Designing a nanobody against YqgQ

The binder covers a patch of YqgQ, from Schleiferilactobacillus, where a loop runs beside helices. The patch offers exposed backbone, nonpolar side chains, histidines and a glutamate. Every structure and binding outcome described here is computed, and none is measured.

Target sequence: MPGDIKLRNLYDVQQLLEKFGILVHLGKRLWDIELMTIELEHVYTAGLLDAKIYVKARAVLRRERENELRQQPKNHESSEQQHGR

Starting nanobody: QVQLVESGGGLVQAGGSLRLSCAASGRTDSRFTVGWFRQAPGKEREFVAAIRLIGDYTYYADSVKGRFTISRDNAKNTVYLQMNSLKPEDTAVYYCAASKLLSIYTNPAYYDYWGQGTQVTVSS

Computed backbone of the complex, before any changes:
Amino acid sequence: MPGDIKLRNLYDVQQLLEKFGILVHLGKRLWDIELMTIELEHVYTAGLLDAKIYVKARAVLRRERENELRQQPKNHESSEQQHGR
Amino acid sequence: QVQLVESGGGLVQAGGSLRLSCAASGRTDSRFTVGWFRQAPGKEREFVAAIRLIGDYTYYADSVKGRFTISRDNAKNTVYLQMNSLKPEDTAVYYCAASKLLSIYTNPAYYDYWGQGTQVTVSS
Repeated sequence: MPGDIKLRNLYDVQQLLEKFGILVHLGKRLWDIELMTIELEHVYTAGLLDAKIYVKARAVLRRERENELRQQPKNHESSEQQHGR
Repeated sequence: QVQLVESGGGLVQAGGSLRLSCAASGRTDSRFTVGWFRQAPGKEREFVAAIRLIGDYTYYADSVKGRFTISRDNAKNTVYLQMNSLKPEDTAVYYCAASKLLSIYTNPAYYDYWGQGTQVTVSS
């Protein structure tokens, strides 16, 4: 089970990071995705994560970010009046 | 650079309480995550509790949930660990640590700054 990690969506990457002792809970999905991207790279550069798993997880985060921006393009582009949530 | 100093440790009987303090000085930032860890002789450093200062989000190890409470006093740059219902297995050197990132870390390797530690001894 631990060596058979499925990395299909944001939840799977969250679970991967939790196994390394990293909990991301900022309360806004886009912010969580962006912080998780930073944390995933941190785990990789510390030598704790196989390169193939890192590349796959990063691709998931990139796709999830694109999906989130597509659902909120107006808020993202015009957030000057509202701080990101 | 940030300096952390723990205080409040001591000897207490089982069932008693102690409050630990973690005072921060130097260049402090409200974006820090502060954690408490403990280390008993011959064991690895173990996560106890953490607080993300932005939003006061807290997280606890299962072994201390319901007995320990982490909190902070923003005016004094101090984080507290209230330890109630203490058990002999809580005996350890307690360390506070800080990270510049907003995640909660249960792994001590992710913390950038560490205090010197304070001894807590719980007698039966």

Residues are numbered sequentially along each chain, without an antibody numbering scheme. The nanobody meets the target through its binding loops CDR2 (positions 52 to 59 here) and CDR3 (positions 99 to 110 here). Every replacement is in the binder, and each design is compared with the working design, the best so far.

Does changing arginine 52 to lysine and isoleucine 104 to methionine cost us anything in binding to the target?

Prediction: Yes, a great deal of binding is lost. In the working design, Arg52 hydrogen-bonds to the backbone of target His25 and rests against Leu26. Ile104 pairs its backbone with that of target Leu23 and lies against that residue. The variant cannot be placed reliably, so its contacts are unknown. Lysine lacks arginine's flat, branched tip and methionine is more flexible than isoleucine, so either could loosen the hold on the loop.

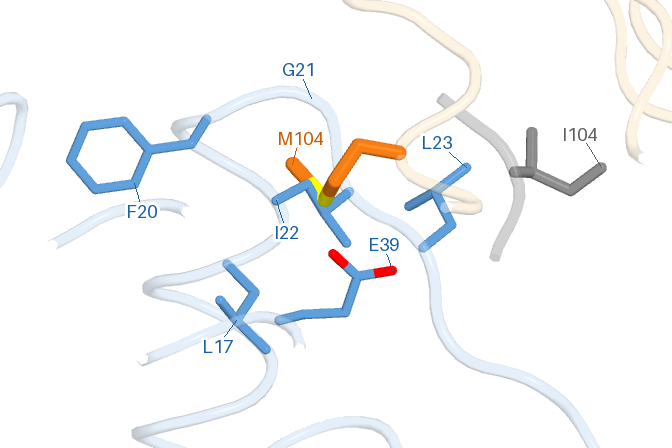
Isoleucine 104 to methionine near target Ile22 and Leu23, overlaid on the earlier pose, with the old side chain gray, the new one orange and target residues blue. Dashes in these pictures mark polar contacts in a single prediction; the text counts only contacts that most of the models share.

Does changing leucine 101 to phenylalanine and tyrosine 105 to arginine render the binder less effective?

Prediction: Yes, far less effective. Leu101 only grazes target Glu39, while Tyr105 lies against Ile22 and Glu39 and hydrogen-bonds to the glutamate. Arginine might seem a natural partner for an acid, but no dependable binding position emerges. The lost ring at 105 or the added bulk at 101 could be responsible.

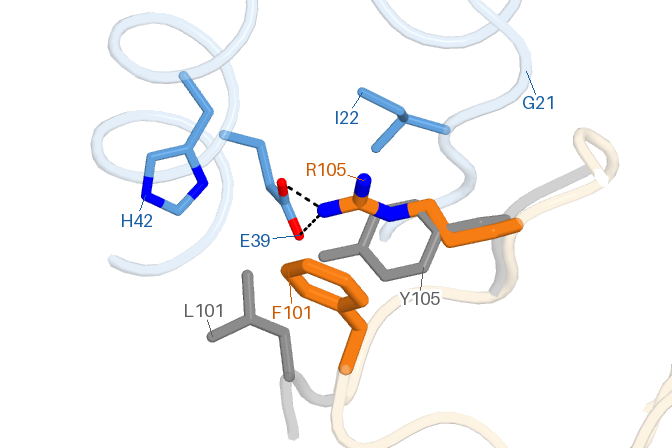
Tyrosine 105 to arginine and leucine 101 to phenylalanine, with target Ile22, Glu39 and His42.

Is binding preserved when we change tyrosine 59 to tryptophan?

Prediction: No, it is reduced. Tyr59 sits against target Leu23, and with tryptophan the placement of the binder becomes uncertain. The larger double ring may fit poorly here, even though it is also aromatic.

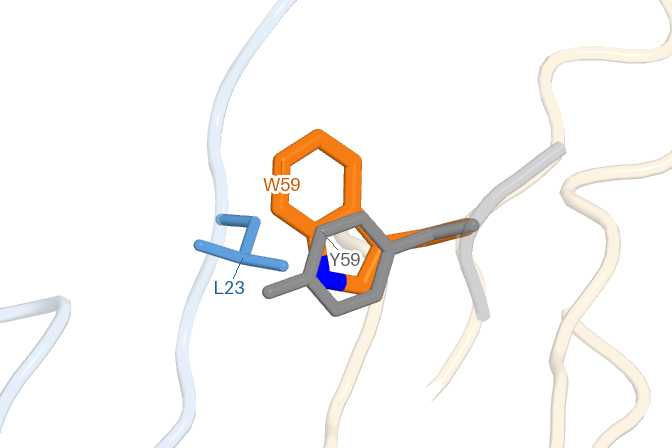
Tyrosine 59 to tryptophan beside target Leu23.

What is the expected outcome of changing serine 103 to threonine?

Prediction: Binding is likely impaired relative to the working design. Ser103 hydrogen-bonds to target Glu39. Threonine keeps the hydroxyl, yet the variant has no trustworthy pose. Its extra methyl group may crowd the site or turn the hydroxyl away from the acid.

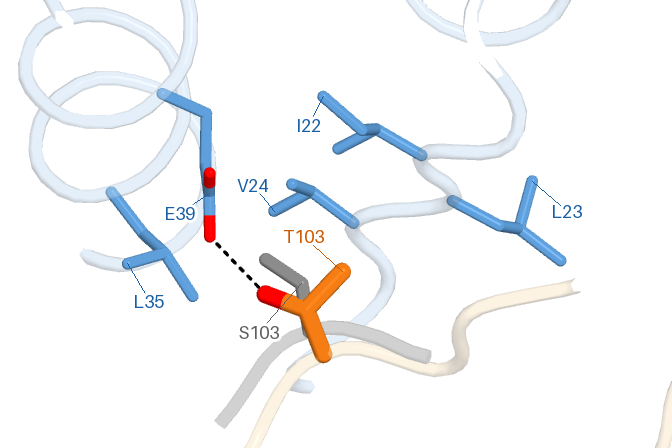
Serine 103 to threonine, with target Val24, Leu35 and Glu39.

Would the binder bind better or worse after changing tyrosine 57 to phenylalanine and serine 99 to glycine?

Prediction: Worse, apparently. Tyr57 leans on target His25, while Ser99 has no consistent contact with the target. The new arrangement is too uncertain to read. Losing the tyrosine hydroxyl might matter, or glycine might make the base of CDR3 too mobile.

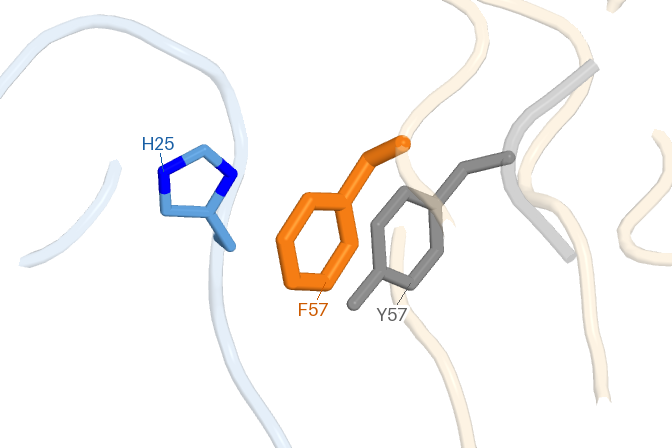
Tyrosine 57 to phenylalanine beside target His25.

Does changing tyrosine 105 to histidine and asparagine 107 to tryptophan cost us any binding?

Prediction: No, it gains a great deal. Asn107 scarcely reaches target Phe20 and Gly21, whereas Trp107 settles against both. Glycine has no side chain, so it leaves backbone open for a broad ring to cover. His105 keeps the contact with target Ile22 but gives up those with Glu39. Elsewhere, binder Tyr110 gains a hydrogen bond to the Phe20 backbone, and Leu102 shifts from target Leu26 to Leu35. The tryptophan is a plausible source of the gain, though it is not tested alone. Both replacements enter the working design.

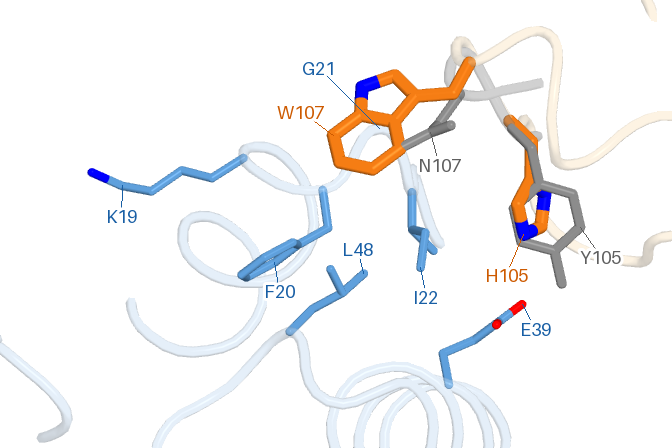
Tyrosine 105 to histidine and asparagine 107 to tryptophan, with target Phe20, Gly21, Ile22 and Glu39.

Does changing tyrosine 57 to tryptophan and tyrosine 59 to phenylalanine make the binder less effective?

Prediction: Yes, less effective. Trp57 keeps the contact with target His25 and also reaches Leu23, which Phe59 touches just as tyrosine does. Binder Leu102, however, loses target Leu35. That loss or the missing hydroxyls may contribute, but the contacts do not clearly explain the result.

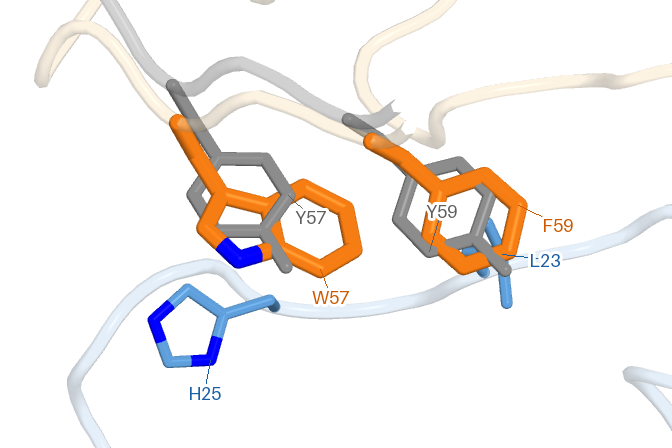
Tyrosine 57 to tryptophan and tyrosine 59 to phenylalanine, with target Leu23 and His25.

Is binding preserved when we change tyrosine 59 to leucine and isoleucine 104 to serine?

Prediction: No, it is sharply reduced. Both original residues lie against target Leu23, and the variant finds no reliable position. Serine could in principle keep the backbone pairing at 104, but it offers little nonpolar surface, and leucine is smaller than tyrosine. Together they probably leave Leu23 poorly covered.

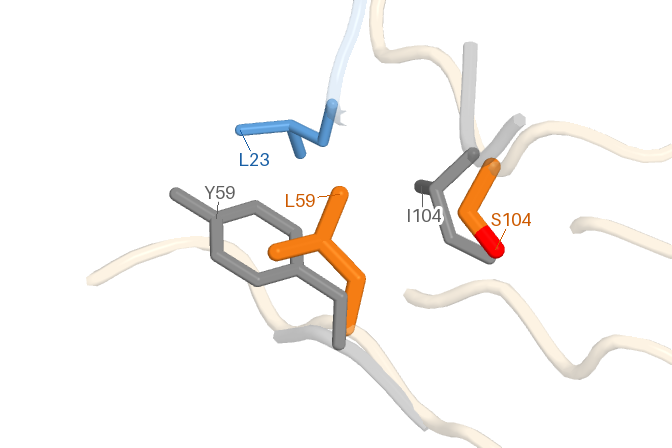
Isoleucine 104 to serine and tyrosine 59 to leucine around target Leu23, overlaid on the earlier pose.

How is binding expected to respond to changing tyrosine 57 to arginine?

Prediction: It is likely to be greatly impaired. Arg57 touches target His25, as tyrosine does, and adds a hydrogen bond to it. Binder His105 also gains a hydrogen bond to target Glu39, while Leu102 loses Leu35. These contacts do not account for so large a drop, and they show that added hydrogen bonds need not improve a design.

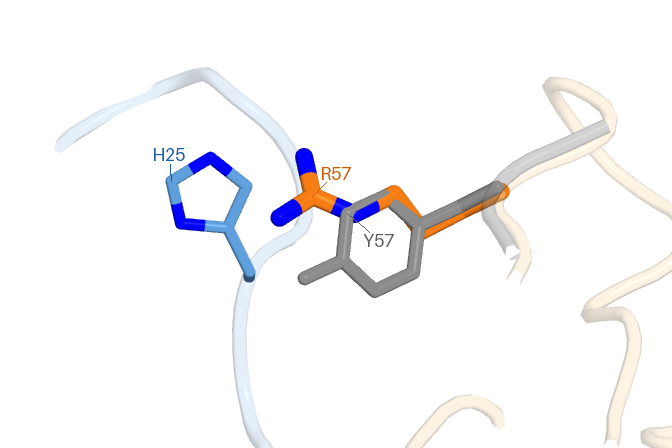
Tyrosine 57 to arginine beside target His25.

Would the binder bind better or worse after changing serine 103 to alanine?

Prediction: Worse. Ala103 still touches target Glu39, but it lacks the hydroxyl that hydrogen-bonds to it. A charged group at an interface generally needs polar partners to replace the water it loses. Taken with the threonine result, this suggests that the site wants both a hydroxyl and a small size.

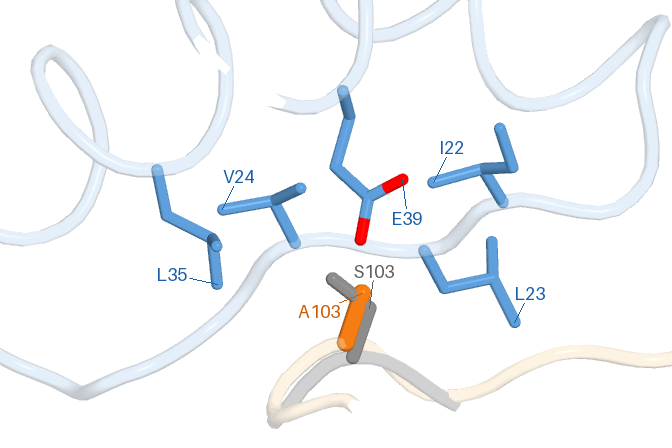
Serine 103 to alanine, with target Val24, Leu35 and Glu39.

Does changing tyrosine 110 to tryptophan cost us anything in binding?

Prediction: No, binding gains substantially. Tyr110 hydrogen-bonds to the backbone of target Phe20 and rests on Ile22. Trp110 does both and also reaches His42, Val43, Ala46 and Leu48. Its larger ring system appears to fill a mostly nonpolar hollow between loop and helix, while still supplying a hydrogen-bond donor. Binder His105 gains a hydrogen bond to target Glu39, and Leu102 loses Leu35, evidently an affordable loss. Trp110 joins the working design.

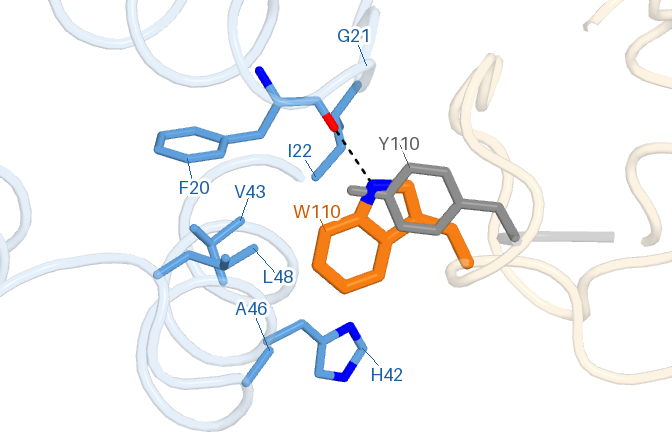
Tyrosine 110 to tryptophan, with target Phe20, Ile22, His42, Val43, Ala46 and Leu48.

Does changing arginine 52 to serine and leucine 102 to tyrosine render the binder less effective?

Prediction: Yes, less effective. Ser52 makes no steady contact, so arginine's bond to the target His25 backbone and its contact with Leu26 disappear. Tyr102 lies against target Leu35, whereas Leu102 lies against Leu26. Binder Ile54 picks up Leu26, and Trp110 loses Ala46. Serine is probably too short to do arginine's job, though the tyrosine may share the blame.

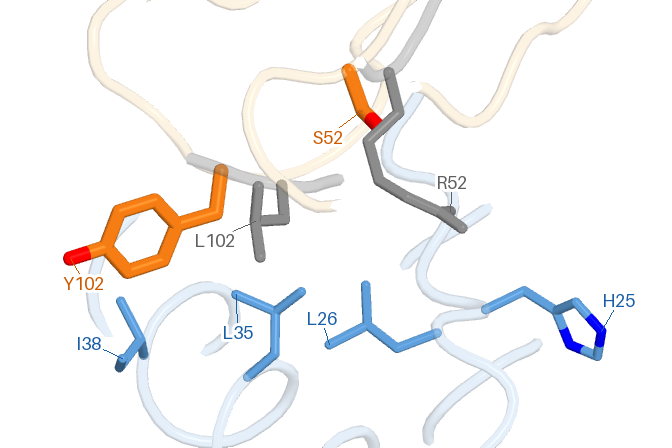
Leucine 102 to tyrosine and arginine 52 to serine, with target His25, Leu26 and Leu35.

Is binding preserved when the only replacement is arginine 52 to alanine?

Prediction: No, it is reduced. Ala52 loses arginine's hold on target His25 and Leu26. Binder Ile54 again meets Leu26, Tyr57 now touches Leu23 and hydrogen-bonds to its backbone, and Trp110 again loses Ala46. The new contacts apparently fail to compensate. This design isolates position 52 and supports a role for the long arginine side chain.

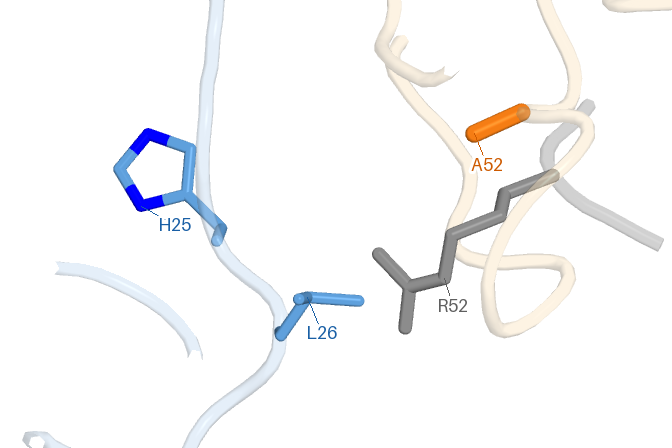
Arginine 52 to alanine, with target His25 and Leu26.

With Trp110 now in place, what should we expect from changing serine 103 to alanine?

Prediction: Binding is again likely impaired. Ser103 both touches target Glu39 and hydrogen-bonds to it, and alanine keeps only the touch. The hydroxyl seems to matter even when binder His105 also bonds to that glutamate.

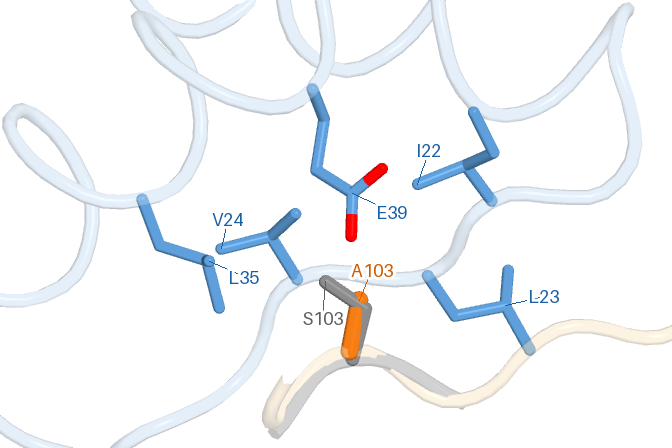
Serine 103 to alanine in the Trp110 design, with target Leu35 and Glu39.

Would the binder bind better or worse after changing leucine 101 to serine and histidine 105 to tyrosine?

Prediction: Better. In the working design, Leu101 lies against target Ile38 and His42. Ser101 trades those contacts for a hydrogen bond to Glu39. Tyr105, the starting residue restored, matches histidine in touching Ile22 and Glu39 and bonding to the latter. Hydroxyls from binder positions 101, 103 and 105 now surround the glutamate, which plausibly suits its charge, although neither replacement can be credited alone. Both are carried forward.

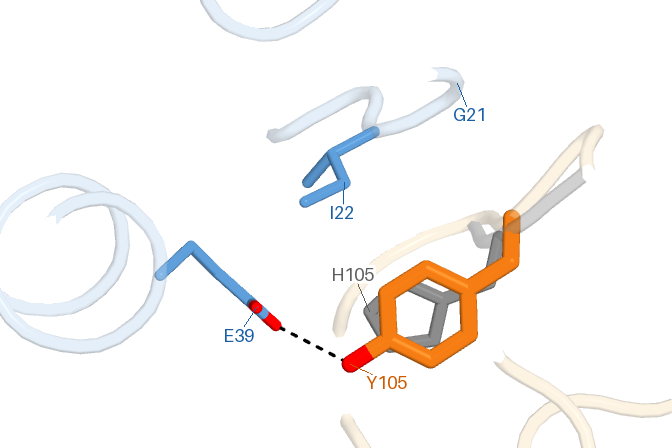
Histidine 105 to tyrosine, with target Gly21, Ile22 and Glu39.

Does changing tyrosine 59 to lysine and tyrosine 105 to glycine cost us any binding?

Prediction: Yes, much of it is lost. Lysine replaces the ring against target Leu23 with a flexible, charged chain. Glycine removes the side chain that covers Ile22 and bonds to Glu39. The variant cannot be positioned with confidence, and either change could be the cause.

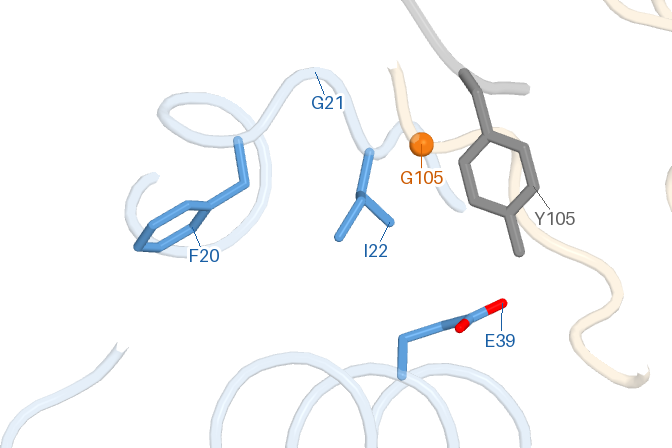
Tyrosine 105 to glycine, with target Ile22 and Glu39.

The best design overall differs from the start by leucine 101 to serine, asparagine 107 to tryptophan and tyrosine 110 to tryptophan. It is predicted to bind far better than the starting nanobody, and its interface is modelled with confidence.

Final nanobody: QVQLVESGGGLVQAGGSLRLSCAASGRTDSRFTVGWFRQAPGKEREFVAAIRLIGDYTYYADSVKGRFTISRDNAKNTVYLQMNSLKPEDTAVYYCAASKSLSIYTWPAWYDYWGQGTQVTVSS

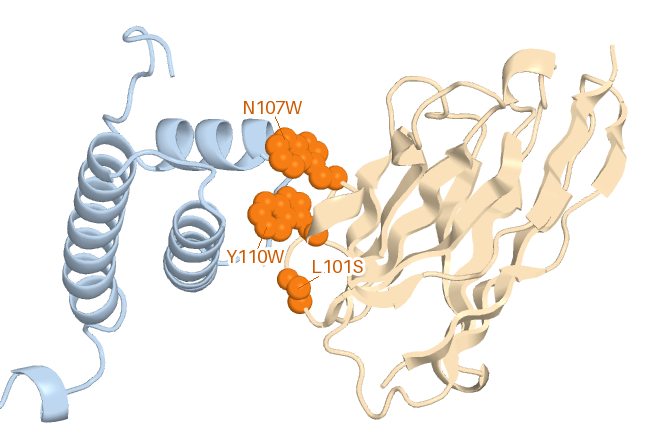
The final complex, with the target pale blue, the binder pale orange and side chains that differ from the start as orange spheres.

The predictions favor a binder that follows the target's loop, with Ile104 and Thr106 pairing their backbones with target Leu23 and Gly21. They favor large aromatic side chains at one end of that loop: tryptophan at 110, reaching target Ile22, Val43 and Leu48, and probably tryptophan at 107, over Phe20 and Gly21. Around target Glu39 they favor neutral hydrogen-bond donors, with serine at 103 and, as a pair, serine at 101 and tyrosine at 105. Further along the loop, they favor keeping Tyr59 and Ile104 against target Leu23, Tyr57 against His25, Leu102 against Leu26, and Arg52 reaching the His25 backbone.

The changes predicted to hurt on their own are alanine at 52, arginine at 57, tryptophan at 59, and alanine or threonine at 103. Designs that lose the ring at 105 or the isoleucine at 104 also fare badly, though always with a second replacement. Added bulk is favored only where the target appears to have room for it.